# Side-chain swaps in a minibinder against protein ninG

The target is protein ninG.

Target sequence: MNAYIRERDRHLPCVSCGTFDSAQWDAGHYRTTAAAPQLRFDERNIHKQCVVCNQYKSGNLVPYRVELINRIGQEAVDEIESNHSRHRWTVEECKAIKAEYQQKLKDLRNSRSEAA

Starting binder: HANVTITVNEEQYDLLYDIVADLIVDGDVAVLGGFTDRSRRVFGDQFPAIEDMFRALERNEDRLLAFFDSDELRTYEDFFDFLETLGFRIVRQ

Structure prediction before any mutation:
Amino acid sequence: MNAYIRERDRHLPCVSCGTFDSAQWDAGHYRTTAAAPQLRFDERNIHKQCVVCNQYKSGNLVPYRVELINRIGQEAVDEIESNHSRHRWTVEECKAIKAEYQQKLKDLRNSRSEAA
Amino acid sequence: HANVTITVNEEQYDLLYDIVADLIVDGDVAVLGGFTDRSRRVFGDQFPAIEDMFRALERNEDRLLAFFDSDELRTYEDFFDFLETLGFRIVRQ
């Protein structure tokens, strides 16, 4: 999943600070995996983020939210923020998510090759 | 030879659960680096044992990834059984 997020957002800047320069790119969560484990694999909750914002500014969440609304819309952000279900991911669900996002990454790379 | 026993409370068990979920989904031991600071905070005095466990998983990456692709991994208890083969035993309080 993290490789898919980095490829999806490859040409975008850091979601929270807008930099195009980072030594490393993270798949940063808007609602953290500790606070919202049910959203840990929700691709609307995960965007490319620089190491500084994710690791040293605790996700830099105020500007994150502003840009998130621009990327996915207010309704989707409201849904993410109101989701308080505490779903625990089973091993079987995790394996299905892995397979889904491996295929989505392959498809995304193929579509970008065709567009180039 | 000697197994390392890590006794975990509910918060510590929940973090192990999260680590295993990310390992399965991404199929890459590099995710363990992202858990270091949270693990140091949550495990406290037991963090050196957790760090040793992370290093053992990294050293055994090929075996771990083969296990994750197998039908032998069906529950989180199966992963804890795999940890015992690396010398680490998880015990709930």
């Amino acid at each position: 999943m993290n490789a898919y997020i980095r490829e999806r957002d490859r040409h975008l800047p850091c979601v929270s600070c807008g930099t195009f320069d980072s030594a490393q790119w993270d798949a940063g969560h808007y609602r953290t995996t500790a606070a919202a484990p049910q959203l840990r694999f929700d691709e609307r909750n995960i965007h490319k983020q620089c190491v500084v914002c994710n690791q040293y500014k605790s996700g830099n969440l105020v500007p994150y939210r502003v840009e998130l609304i621009n990327r996915i819309g207010q309704e989707a952000v409201d849904e993410i923020e109101s989701n308080h279900s505490r779903h625990r991911w089973t091993v079987e669900e995790c394996k299905a998510i892995k397979a889904e996002y491996q295929q989505k990454l392959k498809d995304l790379r193929n579509s970008r090759s065709e567009a180039a | 030879h000697a197994n390392v026993t890590i006794t975990v409370n509910e918060e510590q068990y929940d973090l192990l659960y999260d680590i295993v979920a990310d390992l399965i989904v991404d199929g890459d031991v590099a995710v363990l680096g992202g858990f270091t600071d949270r693990s140091r905070r949550v495990f406290g005095d037991q963090f050196p044992a957790i760090e040793d466990m992370f290093r053992a998983l990294e050293r055994n990456e090929d075996r771990l990834l083969a296990f994750f692709d197998s039908d032998e991994l069906r529950t989180y208890e199966d992963f804890f059984d795999f940890l015992e083969t690396l010398g680490f035993r998880i015990v709930r309080q």

Every structure and binding outcome described here comes from computational prediction rather than measurement.

## Binder helices 1 and 3

Our model suggests that Asp18Gln leaves recognition of the target about the same. In binder helix 1, Asp18 forms a salt bridge with target Arg40. The neutral glutamine hydrogen-bonds to that arginine instead and rests against target Pro37, which may offset the lost charge pairing. The starting binder remains the parent, the design to beat.

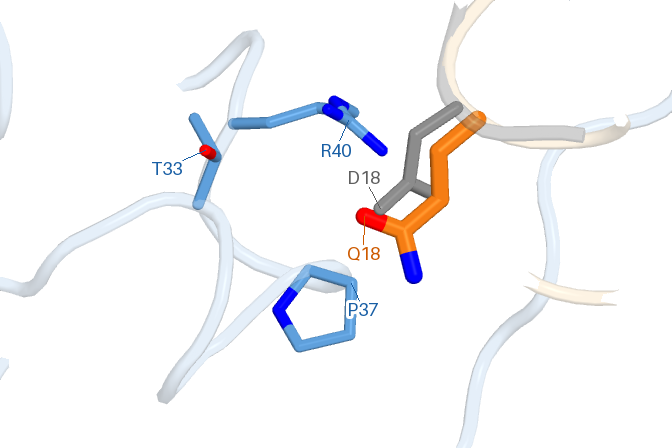
Asp18Gln, with the old side chain in gray, the new one in orange, and target Thr33, Pro37 and Arg40 in blue. Only one of the repeated predictions is pictured each time, with dashes for its possible hydrogen bonds; the text follows the consensus of the predictions, so the two can differ.

Phe68Leu versus the parent: predicted to be equivalent. Phe68, in binder helix 3, hydrogen-bonds to target Lys95 through its backbone, whereas leucine only grazes that lysine. Neither the ring nor this bond appears essential, and the swap is not kept.

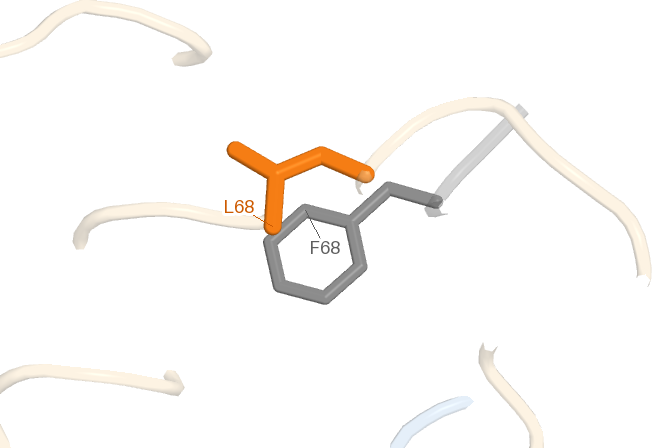
Phe68Leu, with no target residue near enough to be drawn.

Applied to this binder, Asp18Glu is predicted to be neutral for binding. The longer acid trades the salt bridge with target Arg40 for a hydrogen bond to target Thr33, and binder Tyr17 loses its bond to the backbone of target Trp89. The parent stands.

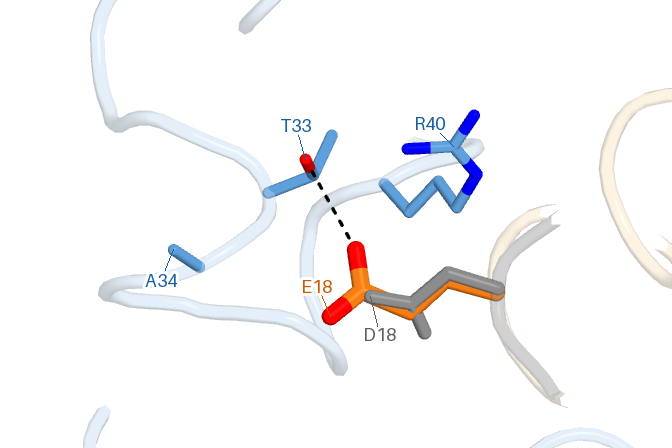
Asp18Glu beside target Thr33, Ala34 and Arg40.

With Asp18Tyr/Ile24Trp, predicted affinity falls steeply. In the parent, Asp18 pairs with target Arg40, and Ile24, also in helix 1, nestles against target Val91, Cys94 and Lys95. The candidate cannot be placed reliably on the target and is dropped. The larger rings may not fit, but this pair cannot show which is responsible.

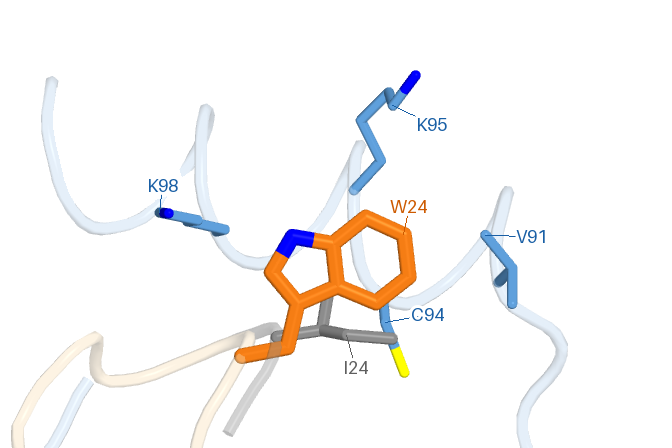
Ile24Trp among target Val91, Cys94, Lys95 and Lys98.

## Along helix 1

Put simply, Val25Met is expected to make the binder stick less tightly. Methionine keeps valine's contacts with target Phe41, Cys94 and Ile97 and also reaches Lys98. Binder Ala21 and Ile24 gain contacts, but binder Asp26 loses its hydrogen bonds to the backbone of target Met1 and Asn2. The longer side chain may nudge the helix out of position, and valine stays.

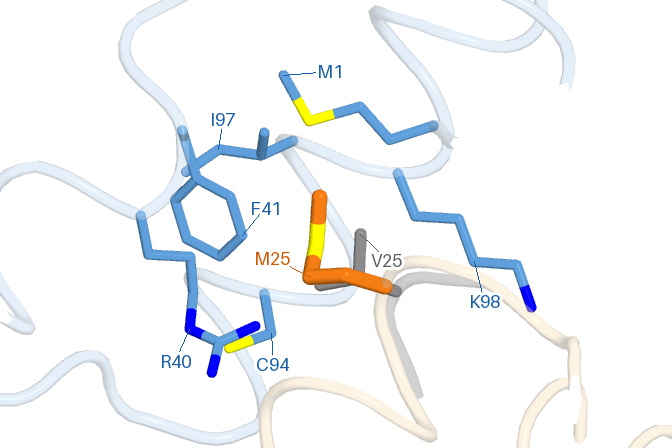
Val25Met with target Met1, Phe41, Cys94, Ile97 and Lys98.

Our model suggests that Tyr17Asp has little effect on recognition. The binder's tyrosine lies against target Arg88 and hydrogen-bonds to the backbone of target Trp89. Aspartate replaces these contacts with a salt bridge to Arg88, apparently an even trade, and the parent is unchanged.

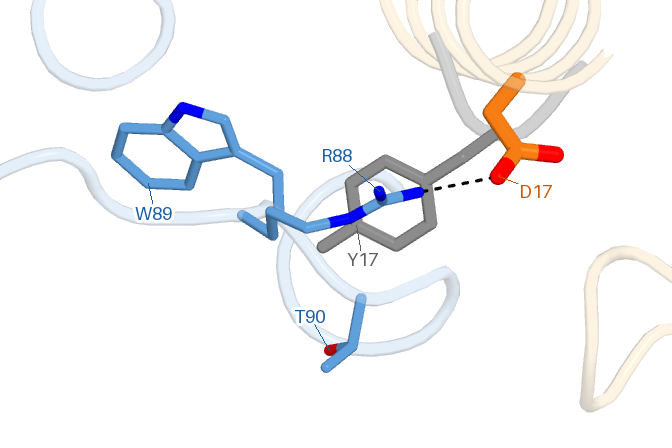
Tyr17Asp near target Arg88, Trp89 and Thr90.

Asp22Glu versus the parent: equivalent in the model. The salt bridge to target Arg40 disappears, leaving glutamate only brushing target Asn2, Arg40 and Phe41. Binder Ala21 meets target Phe41, while binder Tyr17 loses its bond to target Trp89. The bridge seems dispensable, though the swap is not adopted.

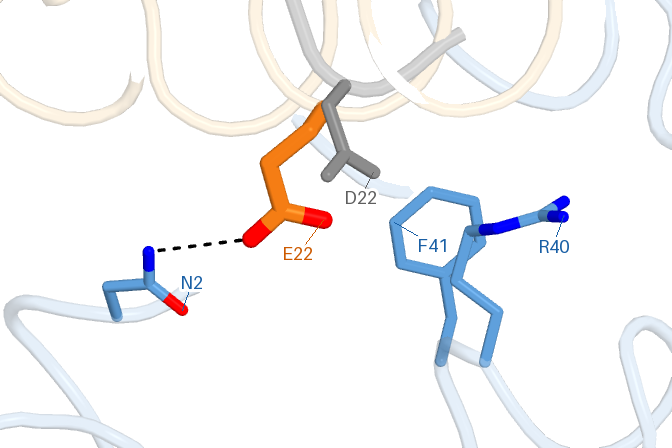
Asp22Glu near target Asn2, Arg40 and Phe41.

Applied to this binder, Asp26Gln is predicted to benefit binding. Glutamine keeps the hydrogen bonds to target Met1 and Asn2 and now lies against Met1 as well as Asn2. Its longer reach and neutral amide, which both donates and accepts hydrogen bonds, may suit this backbone better. Binder Tyr17 and Ala21 settle against target Trp89 and Phe41 respectively, although binder Arg38 approaches the like-charged target Arg40. This candidate becomes the parent.

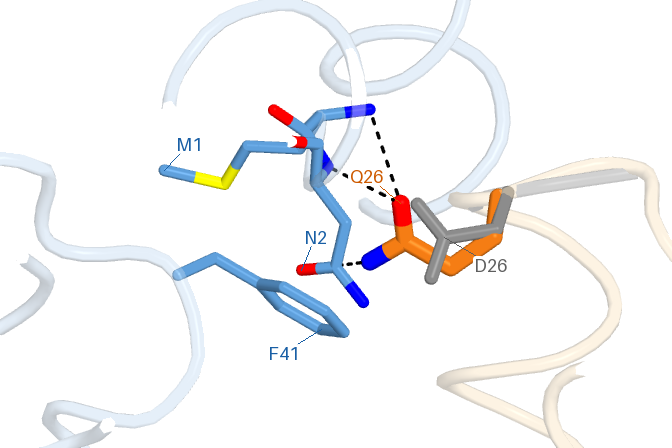
Asp26Gln with target Met1, Asn2 and Phe41.

## The loop between helices 3 and 4

With Leu73Asp, computed affinity falls. The binder's leucine sits against target Val91 and Lys95, and its backbone hydrogen-bonds to that lysine. Aspartate gives these up and lies against the negatively charged target Glu92. Lost nonpolar contact and charge repulsion probably outweigh the new contacts made by binder Phe68 and Arg74. Leucine stays.

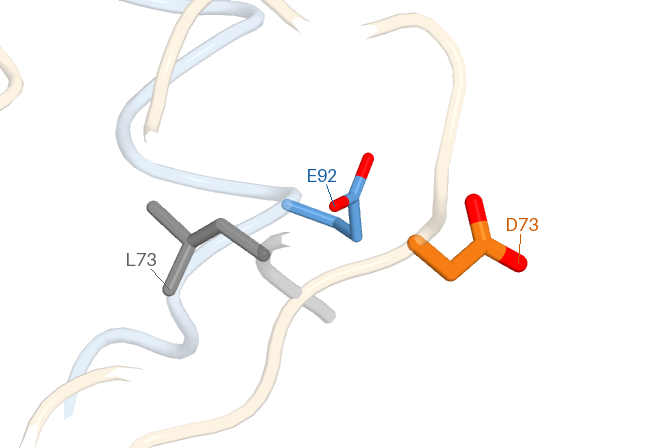
Leu73Asp beside target Glu92, with the old binder laid onto the new pose.

Put simply, Arg74Met is predicted to leave the binder sticking much as before. Either side chain only skims target Val91, which may explain the indifference. Binder Phe68 loses its backbone bond to target Lys95 at no evident cost, and the parent stands.

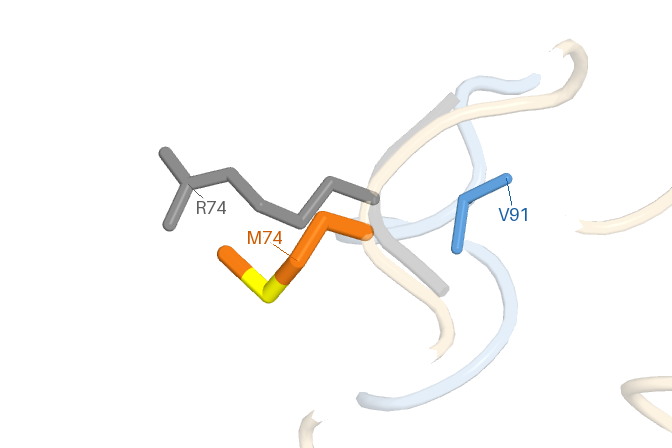
Arg74Met near target Val91.

## Helix 1, helix 2 and the loop

Our model suggests that Asp18Gln, now on the parent carrying Gln26, enhances recognition. As before, the salt bridge with target Arg40 becomes a hydrogen bond and contact with target Pro37 appears. This time binder Tyr17 also lets go of target Trp89. The contacts do not explain why a previously neutral swap now helps, but its value evidently depends on the surrounding sequence. It is carried forward.

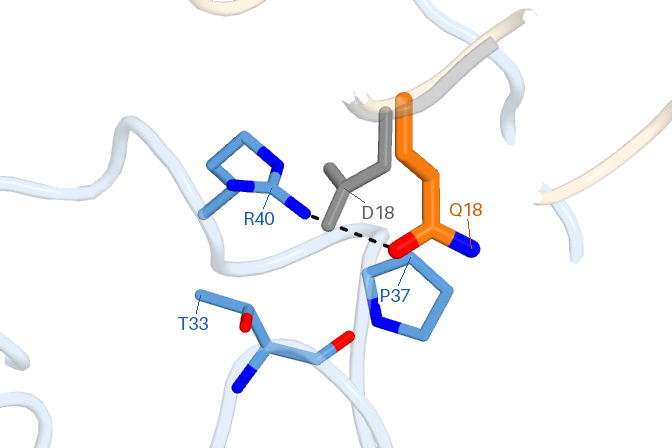
Asp18Gln with target Thr33, Pro37 and Arg40.

Ala21Trp/Leu73Phe versus the parent: predicted to be weaker. Binder Ala21 touches only target Phe41, while tryptophan also spreads over target Pro37, Arg88, Trp89 and Cys94 and bonds to the Trp89 backbone. Phenylalanine preserves leucine's contacts. However, binder Gln18 loses its bond to target Arg40, and binder Ile24 leaves target Val91. The tryptophan may displace its neighbors, though neither swap is isolated. Both are dropped.

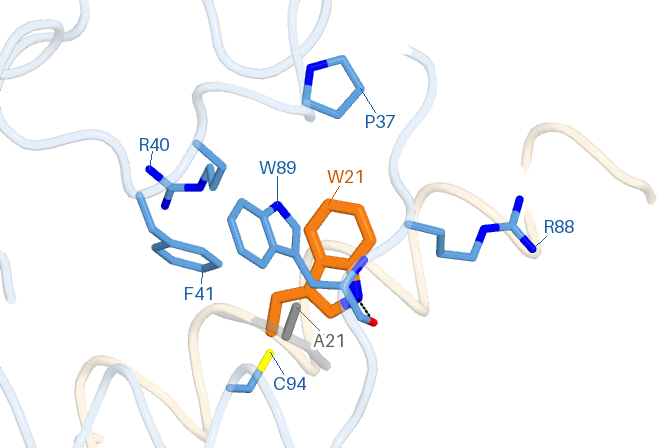
Ala21Trp among target Pro37, Arg40, Phe41, Arg88, Trp89 and Cys94.

Applied to the current parent, Leu73Asp is predicted to be strongly detrimental. The binder again loses leucine's hold on target Val91 and Lys95 and places an acid near target Glu92. Renewed contact between binder Tyr17 and target Trp89 does not rescue it, nor does a backbone bond from binder Arg74 to Glu92. The position appears to need a nonpolar side chain, and leucine stays.

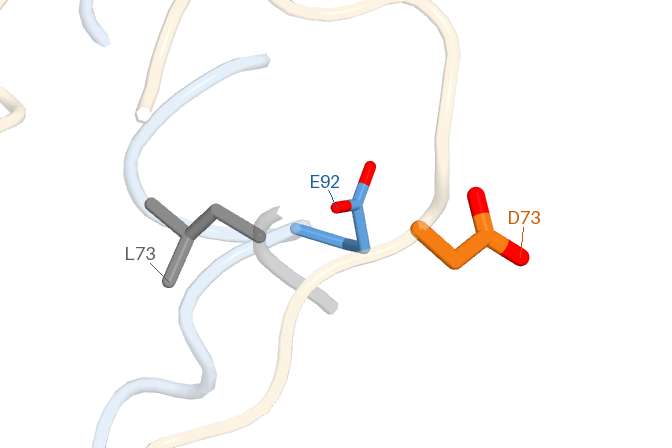
Leu73Asp and target Glu92, with the old binder superimposed on the new pose.

With Tyr17Gln/Phe35His, modelled affinity rises sharply. Binder Tyr17 leans on target Arg88, and Phe35, in binder helix 2, leans on target Arg40. Afterward, glutamine has no persistent target contact and histidine scarcely reaches Arg40. The contacts do not explain the gain, and neither swap can take the credit alone. Both enter the parent.

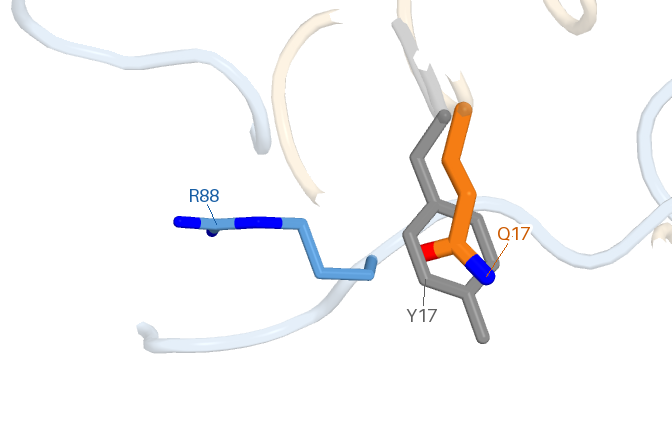
Tyr17Gln near target Arg88.

## Around target Phe41, Val91 and Cys94

Put simply, Ala21Glu/Phe68Tyr is expected to make the binder stick far less tightly. Glutamate forms a salt bridge with target Arg40 but also presses against target Phe41, Trp89 and Cys94, while binder position 68 stays peripheral. Binder Asp22 gains a bridge to Arg40, Gln18 switches to bonding it through the backbone, and Leu73 no longer rests against target Lys95. Burying a charge among nonpolar groups is a plausible cost, though the swaps are not separated. Neither is kept.

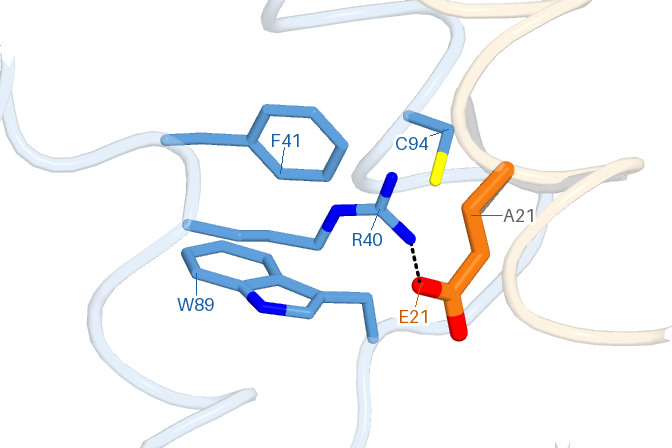
Ala21Glu among target Arg40, Phe41, Trp89 and Cys94.

Our model suggests that Arg74Lys does not appreciably affect recognition. The binder loop keeps its positive charge, and both side chains make only glancing contact with target Val91 and Glu92. As with methionine, the position looks tolerant, and the parent stands.

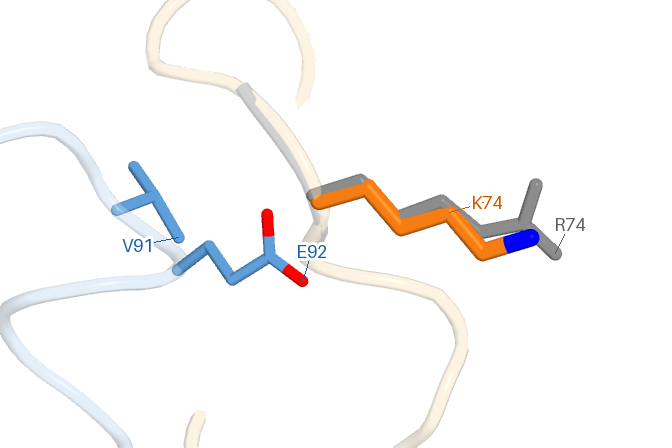
Arg74Lys near target Val91 and Glu92.

Val25Tyr/Thr75Met versus the parent: far weaker in the prediction. Binder Val25 fits against target Phe41, Cys94 and Ile97, while Thr75 in the binder loop hardly meets target Val91. No dependable bound arrangement emerges, and the candidate is dropped. Crowding at position 25 would agree with the Val25Met result, but a contribution from Thr75Met cannot be excluded.

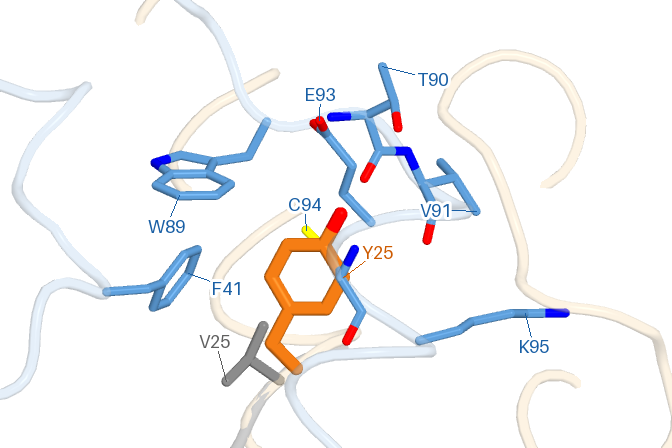
Val25Tyr laid onto the earlier design's pose, near target Phe41, Trp89, Val91, Cys94 and Lys95.

Applied to this binder, Gln18Glu/Tyr76Leu is predicted to harm binding greatly. Glutamate exchanges glutamine's contacts with target Pro37 and Arg40 for salt bridges to target Arg40 and Arg88. In binder helix 4, Tyr76 hydrogen-bonds to the backbone of target Trp89 and covers target Thr90 and Val91, whereas leucine only just reaches Val91. Glutamate at position 18 is tolerated in the starting binder, so losing tyrosine is the likelier cause, although unproven. The parent stands.

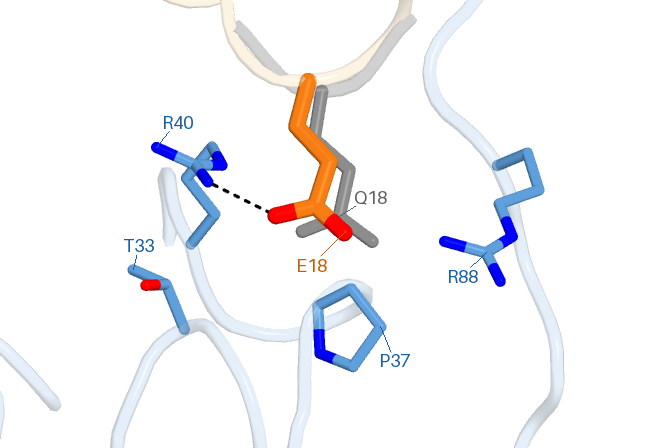
Gln18Glu with target Thr33, Pro37, Arg40 and Arg88.

With Ile24Trp alone, predicted affinity falls steeply. Isoleucine's fit against target Val91, Cys94 and Lys95 gives way to a complex that cannot be modelled with confidence. The indole ring is probably too bulky here, which could also account for the earlier Asp18Tyr/Ile24Trp result. Isoleucine stays.

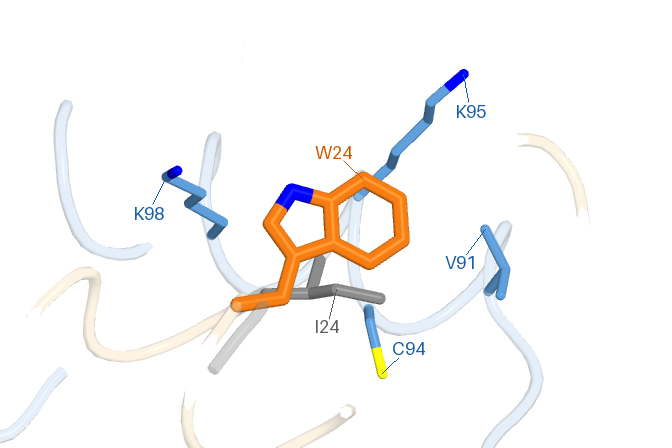
Ile24Trp beside target Val91, Cys94, Lys95 and Lys98.

## The whole interface

The best design carries Tyr17Gln/Asp18Gln/Asp26Gln/Phe35His. It is predicted to bind far better than the starting binder, and its interface is modelled with confidence.

Final binder: HANVTITVNEEQYDLLQQIVADLIVQGDVAVLGGHTDRSRRVFGDQFPAIEDMFRALERNEDRLLAFFDSDELRTYEDFFDFLETLGFRIVRQ

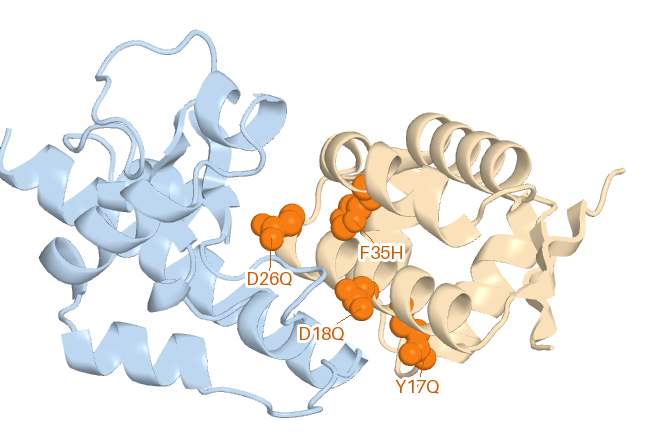
The final complex, with the target in pale blue, the binder in pale orange, and side chains that differ from the start as orange spheres.

The predictions favor a binder whose helix 1 presents compact nonpolar side chains: Ala21 against target Phe41, Ile24 against target Val91, Cys94 and Lys95, and Val25 against target Phe41, Cys94 and Ile97. Binder Leu73 extends this nonpolar surface, and binder Tyr76 supplies both an aromatic ring and a hydrogen bond to the backbone of target Trp89.

Around that core, the model favors neutral amides, with binder Gln26 at target Met1 and Asn2 and, once that is present, binder Gln18 at target Pro37 and Arg40. Binder Gln17 and His35 are favored as a pair despite making little contact. Salt bridges from binder Asp14 to target Arg88 and from binder Asp69 to target Lys98 persist, as does the backbone bond from binder Ser70 to target Lys95, but no swap tests them. Binder positions 22, 68 and 74 tolerate the single swaps tried.

The predictions argue against extra bulk at binder positions 24 and 25 and against an acid at 73, near target Glu92. Less certainly, because the evidence comes from paired swaps, they also disfavor a large or charged side chain at 21 and the loss of Tyr76. Added contacts alone are a poor guide here, since several candidates gain them and are still predicted to bind more weakly.